Q: How does this starting minibinder sit on its target, the Positive regulator of CheA protein activity from Myxococcota?

Starting design: SNIYLELFTEEEILHMADLYKNKPEDLDKYIKEQGNITPEFIEGIKESIEDYVRRAEEYRKRQ

Target, possibly a single domain: MSVLHVLFRVGDAEYAIAADEVLQMESYDGATPVPNAAAHVAGIVQVRGRVVPVVDLRVRFNAPVRERTIDTRVVVAQRGERAVALLVDAAREVARLAPEQLKPPPPMVAAQSAGFVRAIAQVAGRMVMLIDLDRVVGEERLDGE

Structure prediction before any mutation:
Amino acid sequence: MSVLHVLFRVGDAEYAIAADEVLQMESYDGATPVPNAAAHVAGIVQVRGRVVPVVDLRVRFNAPVRERTIDTRVVVAQRGERAVALLVDAAREVARLAPEQLKPPPPMVAAQSAGFVRAIAQVAGRMVMLIDLDRVVGEERLDGE
Amino acid sequence: SNIYLELFTEEEILHMADLYKNKPEDLDKYIKEQGNITPEFIEGIKESIEDYVRRAEEYRKRQ
Repeated sequence: MSVLHVLFRVGDAEYAIAADEVLQMESYDGATPVPNAAAHVAGIVQVRGRVVPVVDLRVRFNAPVRERTIDTRVVVAQRGERAVALLVDAAREVARLAPEQLKPPPPMVAAQSAGFVRAIAQVAGRMVMLIDLDRVVGEERLDGE
Repeated sequence: SNIYLELFTEEEILHMADLYKNKPEDLDKYIKEQGNITPEFIEGIKESIEDYVRRAEEYRKRQ
């Protein structure tokens, strides 16, 4: 049984998040900075009247941080009872992945990803890394919470 | 608003647009059958299809 995933790009790598963790997607038009926030927290945005922290996955994953483009997206994800906006370089594809297509990350990927990747899959000959949302957001307090 | 449609192939968009126009109750069912998707995300997809169809009809009126 296949599960729908949103594919997104951070730097030169592709990632996935299951659609049951996604509340919505938005174009990115900047975030309101929050003093003393963690380096990977770009600030807060208002989404459908709700204030949501923005986690910059370029910073979180040690990828290049480039100026926003027309393709820049926030993927608003649900983490328990809270929402977090994931800032990514693009999100232009979905994939339907069966459980047997999800493989454990190789040791090198596991080590380099610091636990942010819980599985990998091949999509049209490309390696896509399924994120662990809890690990990506982390235990750090998000000031927009 | 077009950012949801960028996720899907042209074939999928045309199919959802056809369902919206001709069997709207089947559009909701079709989207839900794609897997476990949040209600909010489903609504975003449906709104994008509605807008797609509206724009296509406006273009045809100008022909």

A: The binder's opening loop, from Ile3 to Phe8, lies across the target's Met25 and Val94, with Glu6 paired to nearby target arginines. A second binder stretch, Gln34 to Phe41, covers the target's Leu4, Val6 and the region from Ala19 to Leu23. All structures and effects on binding here are computed from a model's assessment of the interface, not measured.

Q: What does F8Y/Q34W/I37M do?

A: The modelled interface deteriorates sharply, and the binder cannot be placed reliably. Originally, Phe8 meets the target's Val94, Gln34 hydrogen-bonds to its Arg96, and Ile37 rests against its Leu4 and Ala19. Added bulk or a lost hydrogen bond could be responsible, but the mutations cannot be separated.

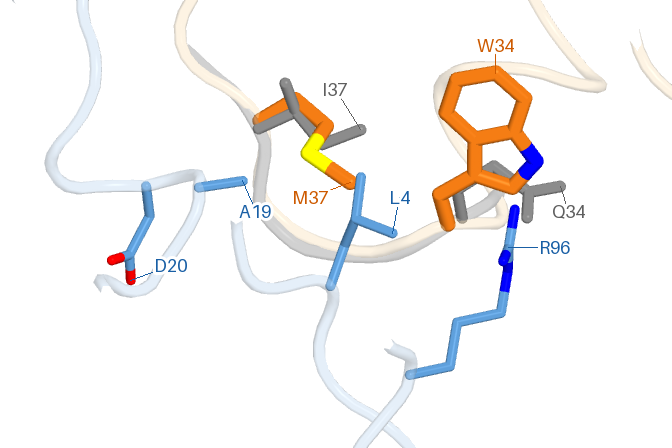
I37M and Q34W are overlaid on the earlier pose near target Leu4 and Arg96, with old side chains gray, new ones orange and target residues blue. The close-ups each come from a single predicted structure, whose polar contacts are dashed; the text goes by what most predictions agree on, which may be fewer bonds.

Q: And E12Q/N36F?

A: It comes out far behind in the prediction, with no dependable placement. Glutamine lacks the charge for Glu12's salt bridge to target Arg96. Asn36 lies backbone to backbone with target Asp20, where a phenyl ring may fit poorly.

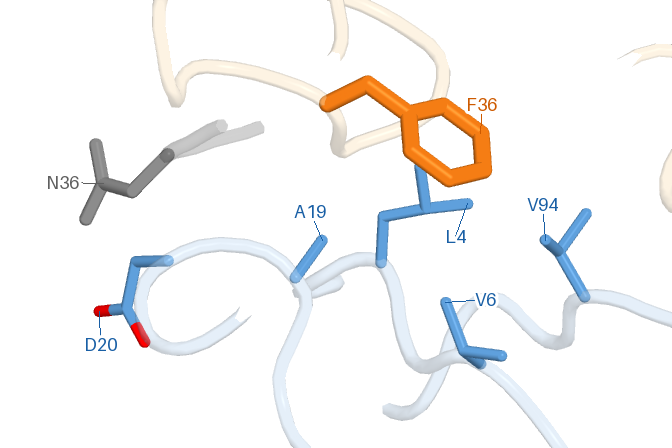
N36F is overlaid on the earlier pose near target Leu4, Ala19 and Asp20.

Q: What about F8D alone?

A: It is expected to hurt badly. Phe8 covers the target's Val94, whereas the variant finds no clear position. A short, charged side chain is probably a poor partner for that nonpolar surface.

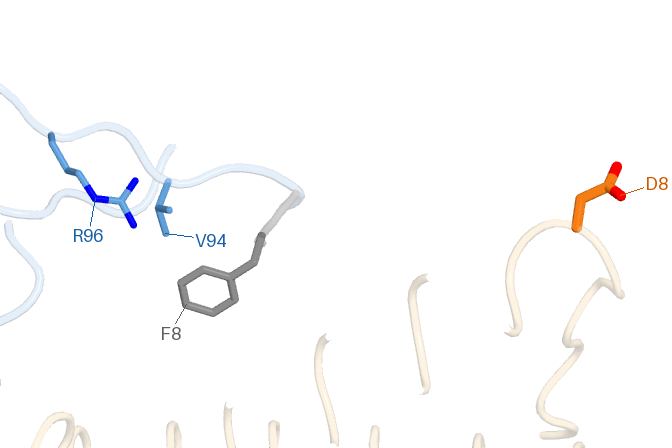
F8D is overlaid on the earlier pose beside target Val94 and Arg96.

Q: How does I3L/L7R fare?

A: The pair is computed to be strongly unfavorable, leaving the arrangement uncertain. Ile3 normally touches the target's Met25, Glu26 and Arg73, while Leu7 nestles between its Met25 and Val94. Putting a charge in that greasy spot seems the likelier problem, though neither mutation is isolated.

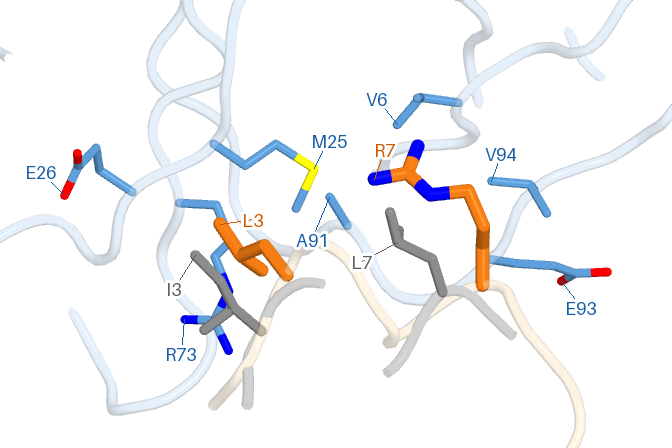
L7R and I3L are overlaid on the earlier pose near target Met25, Arg73 and Val94.

Q: What happens with F41Y?

A: The variant falls far behind in the prediction. Phe41 sits among the target's Val6, Ala19 and Val22, and with tyrosine no trustworthy complex emerges. The only addition is a hydroxyl, which suggests that this hydrophobic pocket lacks room or a hydrogen-bonding partner for it.

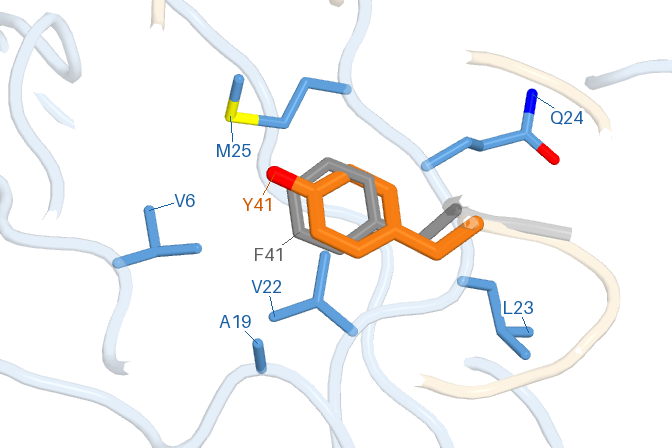
F41Y is shown with target Val6, Ala19 and Val22.

Q: And Q34E/N36Q/E40A?

A: The modelled interface deteriorates greatly, and its new contacts cannot be read. Gln34 and Asn36 ordinarily engage the target's Arg96 and Asp20, and Glu40 leans on its Leu23. Glutamate at 34 could in principle pair with that arginine, but a longer residue at 36 or a shorter one at 40 may outweigh any gain.

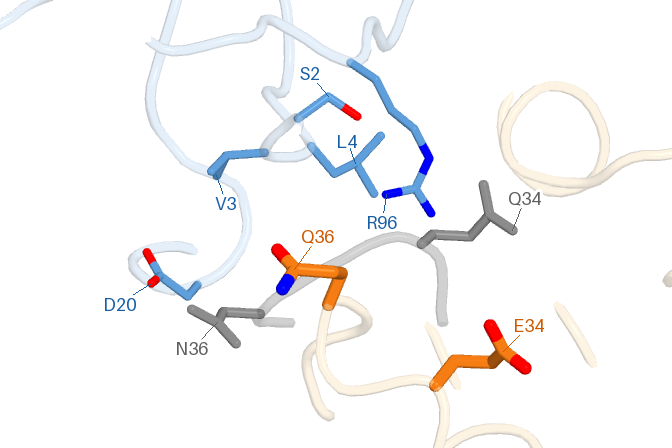
N36Q and Q34E appear with target Leu4, Asp20 and Arg96.

Q: What comes of I3K/E6F/F41W?

A: These mutations are expected to hurt severely, and the binder has no settled position. Lysine brings positive charge near target Arg73, phenylalanine cannot keep Glu6's salt bridges to target Arg73 and Arg92, and tryptophan may overfill the pocket that holds Phe41. Any of these could contribute.

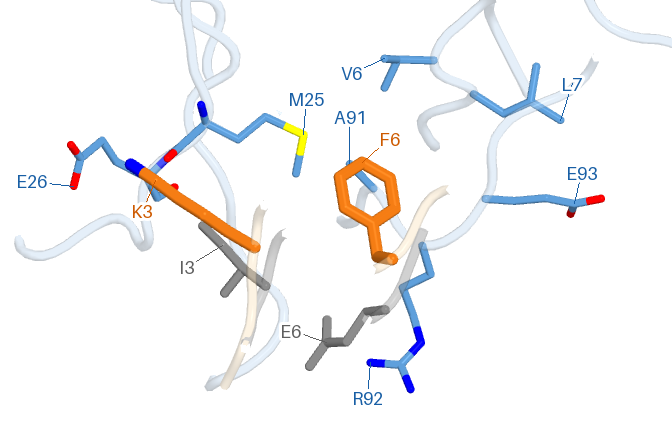
E6F and I3K are overlaid on the earlier pose near target Met25, Glu26 and Arg92.

Q: What does E6Y do by itself?

A: It is computed to be highly unfavorable, with no reliable docking. Neutral tyrosine cannot form Glu6's salt bridges with the target's Arg73 and Arg92, so negative charge here probably helps secure the loop.

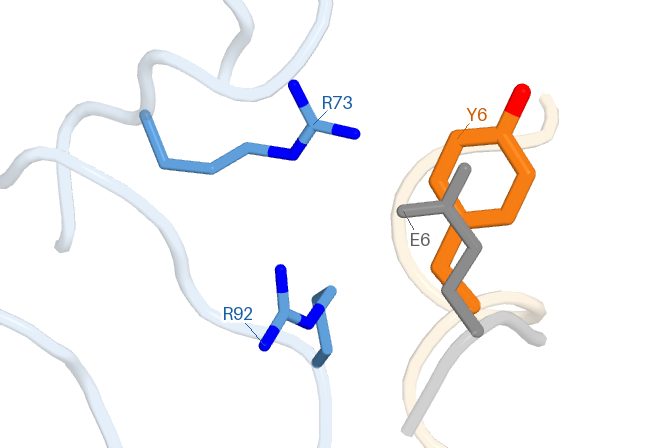
E6Y is shown beside target Arg73 and Arg92.

Q: How about E40K/F41L?

A: It trails by a wide margin in the prediction, so the start remains the running best. With its placement unresolved, the cause is a guess: leucine may underfill Phe41's pocket, or the charge reversal may not suit Glu40's place against target Leu23, near target Arg48.

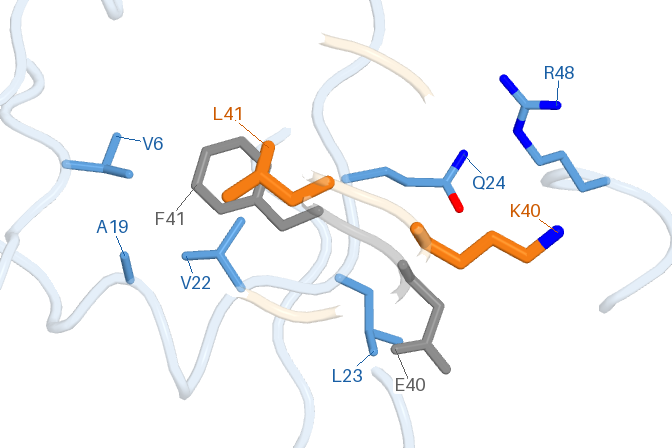
F41L and E40K appear with target Val6, Val22, Leu23 and Arg48.

Q: What does I3V/E6D/I37M give?

A: The modelled interface improves, making this the running best. Val3 keeps isoleucine's contacts and adds target Ser27, while Asp6 retains the salt bridges to target Arg73 and Arg92. Met37 holds target Leu4 but loses Ala19. Elsewhere, Gln34 gains a backbone hydrogen bond to target Arg96, Phe41 reaches target Met25, and Asn36 leaves target Asp20. Shorter side chains of the same chemistry may seat the opening loop better, but no single mutation can be credited.

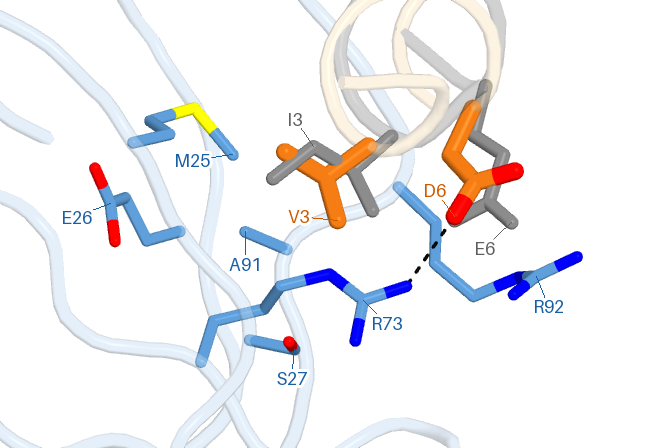
I3V and E6D are shown with target Met25, Ser27, Arg73 and Arg92.

Q: On that background, what about L7F/F41M?

A: It is expected to hurt considerably, and no convincing complex forms in the model. The binder's Leu7 and Phe41 both touch target Met25. Their replacements are still hydrophobic, so shape apparently matters at one or both sites.

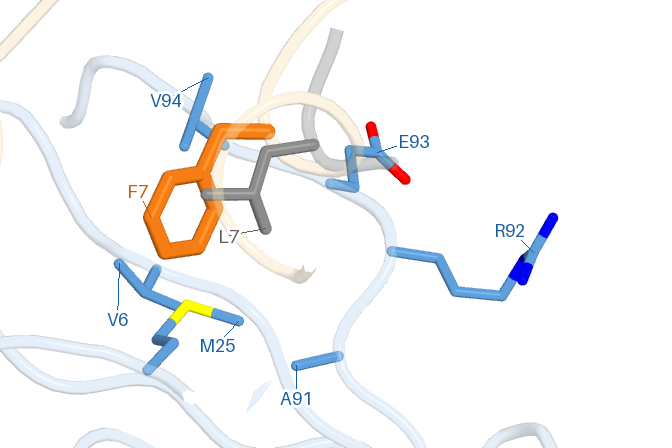
L7F is overlaid on the earlier pose near target Val6, Met25 and Val94.

Q: And E10R?

A: This variant comes out ahead in the prediction and becomes the running best. Position 10, in the binder's first helix, has no consistent target contact before or after. Asn36 regains its backbone pairing with target Asp20, with further hydrogen bonding to that residue, but the contacts do not explain how arginine brings this about.

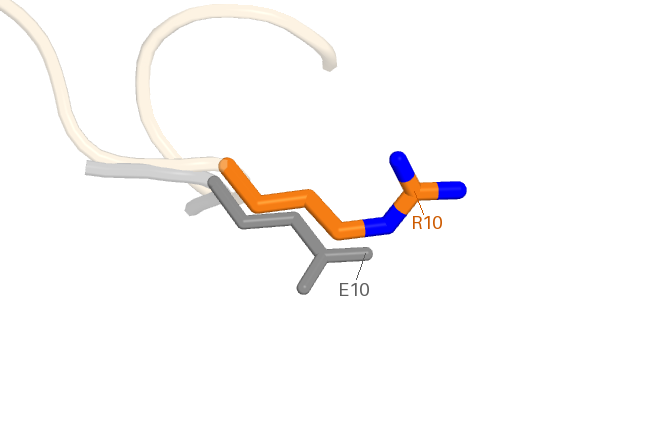
E10R is shown with no target residue close enough to draw.

Q: What is the effect of S1Y/L7R/F41H?

A: The modelled interface deteriorates drastically, leaving no credible placement. Ser1 has no lasting target contact to lose, whereas Leu7 and Phe41 occupy the nonpolar surface around target Met25. Polar replacements there are the likely cause, consistent with the earlier variant containing L7R.

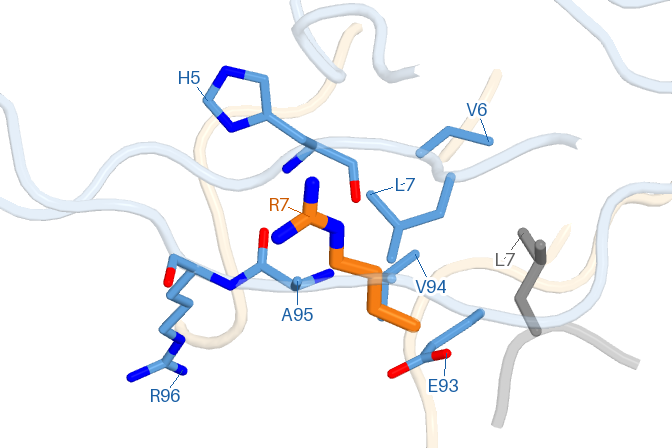
L7R is overlaid on the earlier pose near target Val6, Glu93 and Val94.

Q: How does D6S/N36A turn out?

A: It is computed to be very unfavorable. Ser6 trades the salt bridge to target Arg73 for a hydrogen bond to the backbone of target Ala91. Ala36 loses asparagine's hydrogen bonds with target Asp20 and only grazes the surface. Val3 also slips off target Ser27, and Tyr4 stops packing against target Met25, suggesting a loosened opening loop.

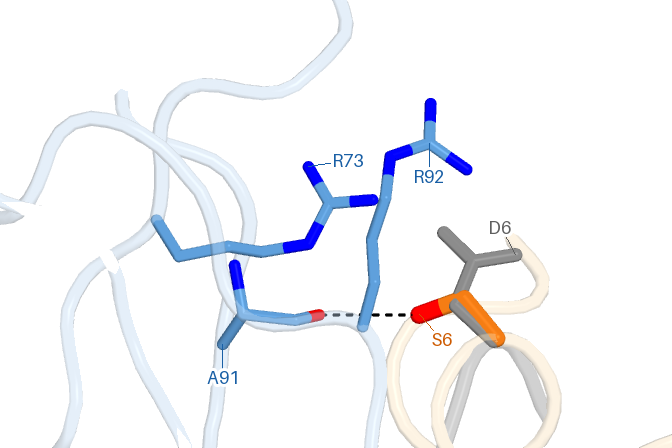
D6S appears with target Arg73, Ala91 and Arg92.

Q: What about V3P/I31L?

A: The pair is expected to help, and both mutations join the running best. Pro3 touches the same target residues as valine: Met25, Glu26, Ser27 and Arg73. Position 31, in the second helix, makes no regular contact either way. Asn36 now rests against target Leu4 and hydrogen-bonds to its backbone, giving up a bond to target Asp20, while Leu7 and Thr38 lose some packing. Proline may stiffen the loop, or leucine may adjust the helix; their effects are not separated.

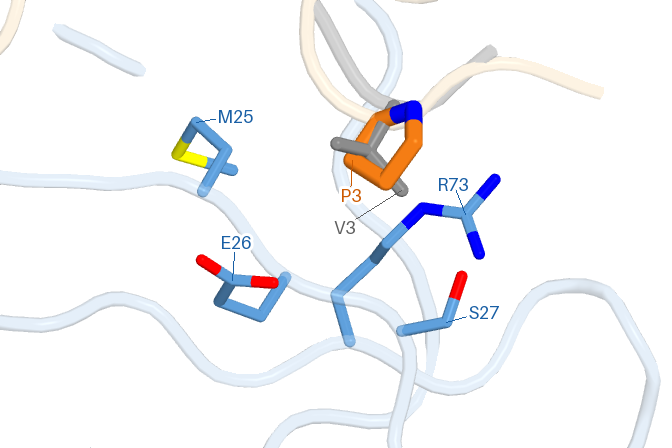
V3P is shown against target Met25, Glu26, Ser27 and Arg73.

Q: And Y4N/N36S?

A: It comes out behind in the prediction. Asn4 keeps the hydrogen bond to the backbone of target Met25 but loses tyrosine's packing against Gln24 and Met25. Ser36 merely brushes target Ala19 and Asp20, without asparagine's hydrogen bonds. Leu7 and Phe41 gain contacts, apparently not enough to compensate.

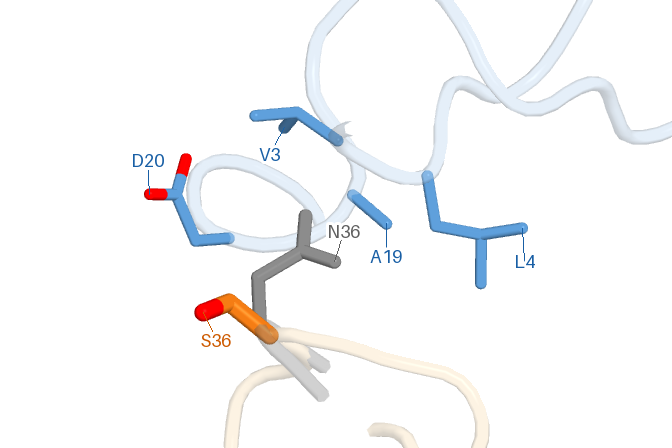
N36S appears with target Val3, Leu4, Ala19 and Asp20.

Q: What does D6Y/T38S/E40L do?

A: The modelled interface deteriorates steeply. Tyr6 lies against target Arg73 without a salt bridge, and the binder's Ser1 and Pro3 lose their contacts with that arginine. Ser38 keeps the hydrogen bond to target Val22's backbone but loses threonine's packing against Asp20 and Leu23. Leu40 still touches target Leu23. The missing charge at 6 is a plausible cause, echoing E6Y, though the other mutations may contribute.

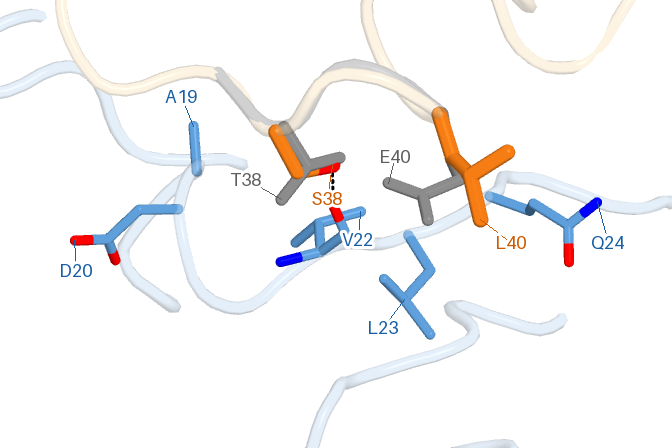
T38S and E40L are shown with target Asp20, Val22 and Leu23.

Q: Which design is best overall?

A: The one carrying I3P/E6D/E10R/I31L/I37M, which comes out far ahead of the start in the prediction.

Its sequence: SNPYLDLFTREEILHMADLYKNKPEDLDKYLKEQGNMTPEFIEGIKESIEDYVRRAEEYRKRQ

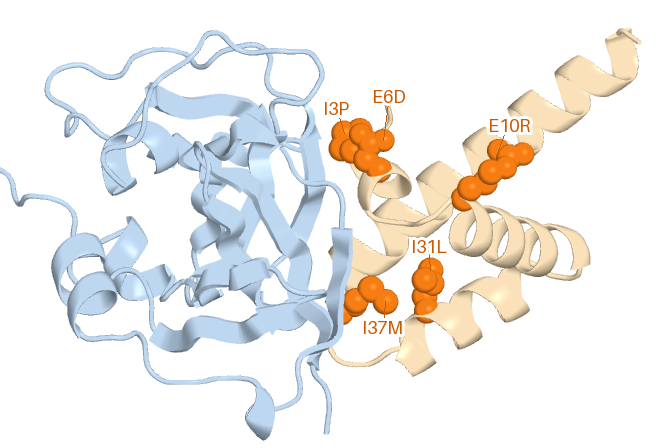
The whole final complex shows the target in pale blue and the binder in pale orange, with side chains that differ from the start as orange spheres.

Q: What does this target want from a binder?

A: The predictions favor closely fitting hydrophobic side chains: Phe41 among the target's Val6, Ala19, Val22 and Met25, Leu7 between its Met25 and Val94, and Phe8 over its Val94. They also favor an acidic residue at binder position 6, facing target Arg73. Single mutations support the choices at 6, 8 and 41, as well as Arg10, whose predicted benefit is unexplained.

The evidence for Leu7 and the remaining positions comes from combined mutations and is less certain. It favors a compact nonpolar residue at 3, Tyr4 against target Gln24 and Met25, and a hydrophobic residue at 37 on target Leu4. Gln34, Asn36 and Thr38 supply hydrogen bonds to the target's Arg96 and exposed backbone.

The changes to avoid, by these predictions, are removing the negative charge at 6, putting charge at 7 or 8, replacing Asn36, and altering the size or polarity of Phe41, even by a hydroxyl.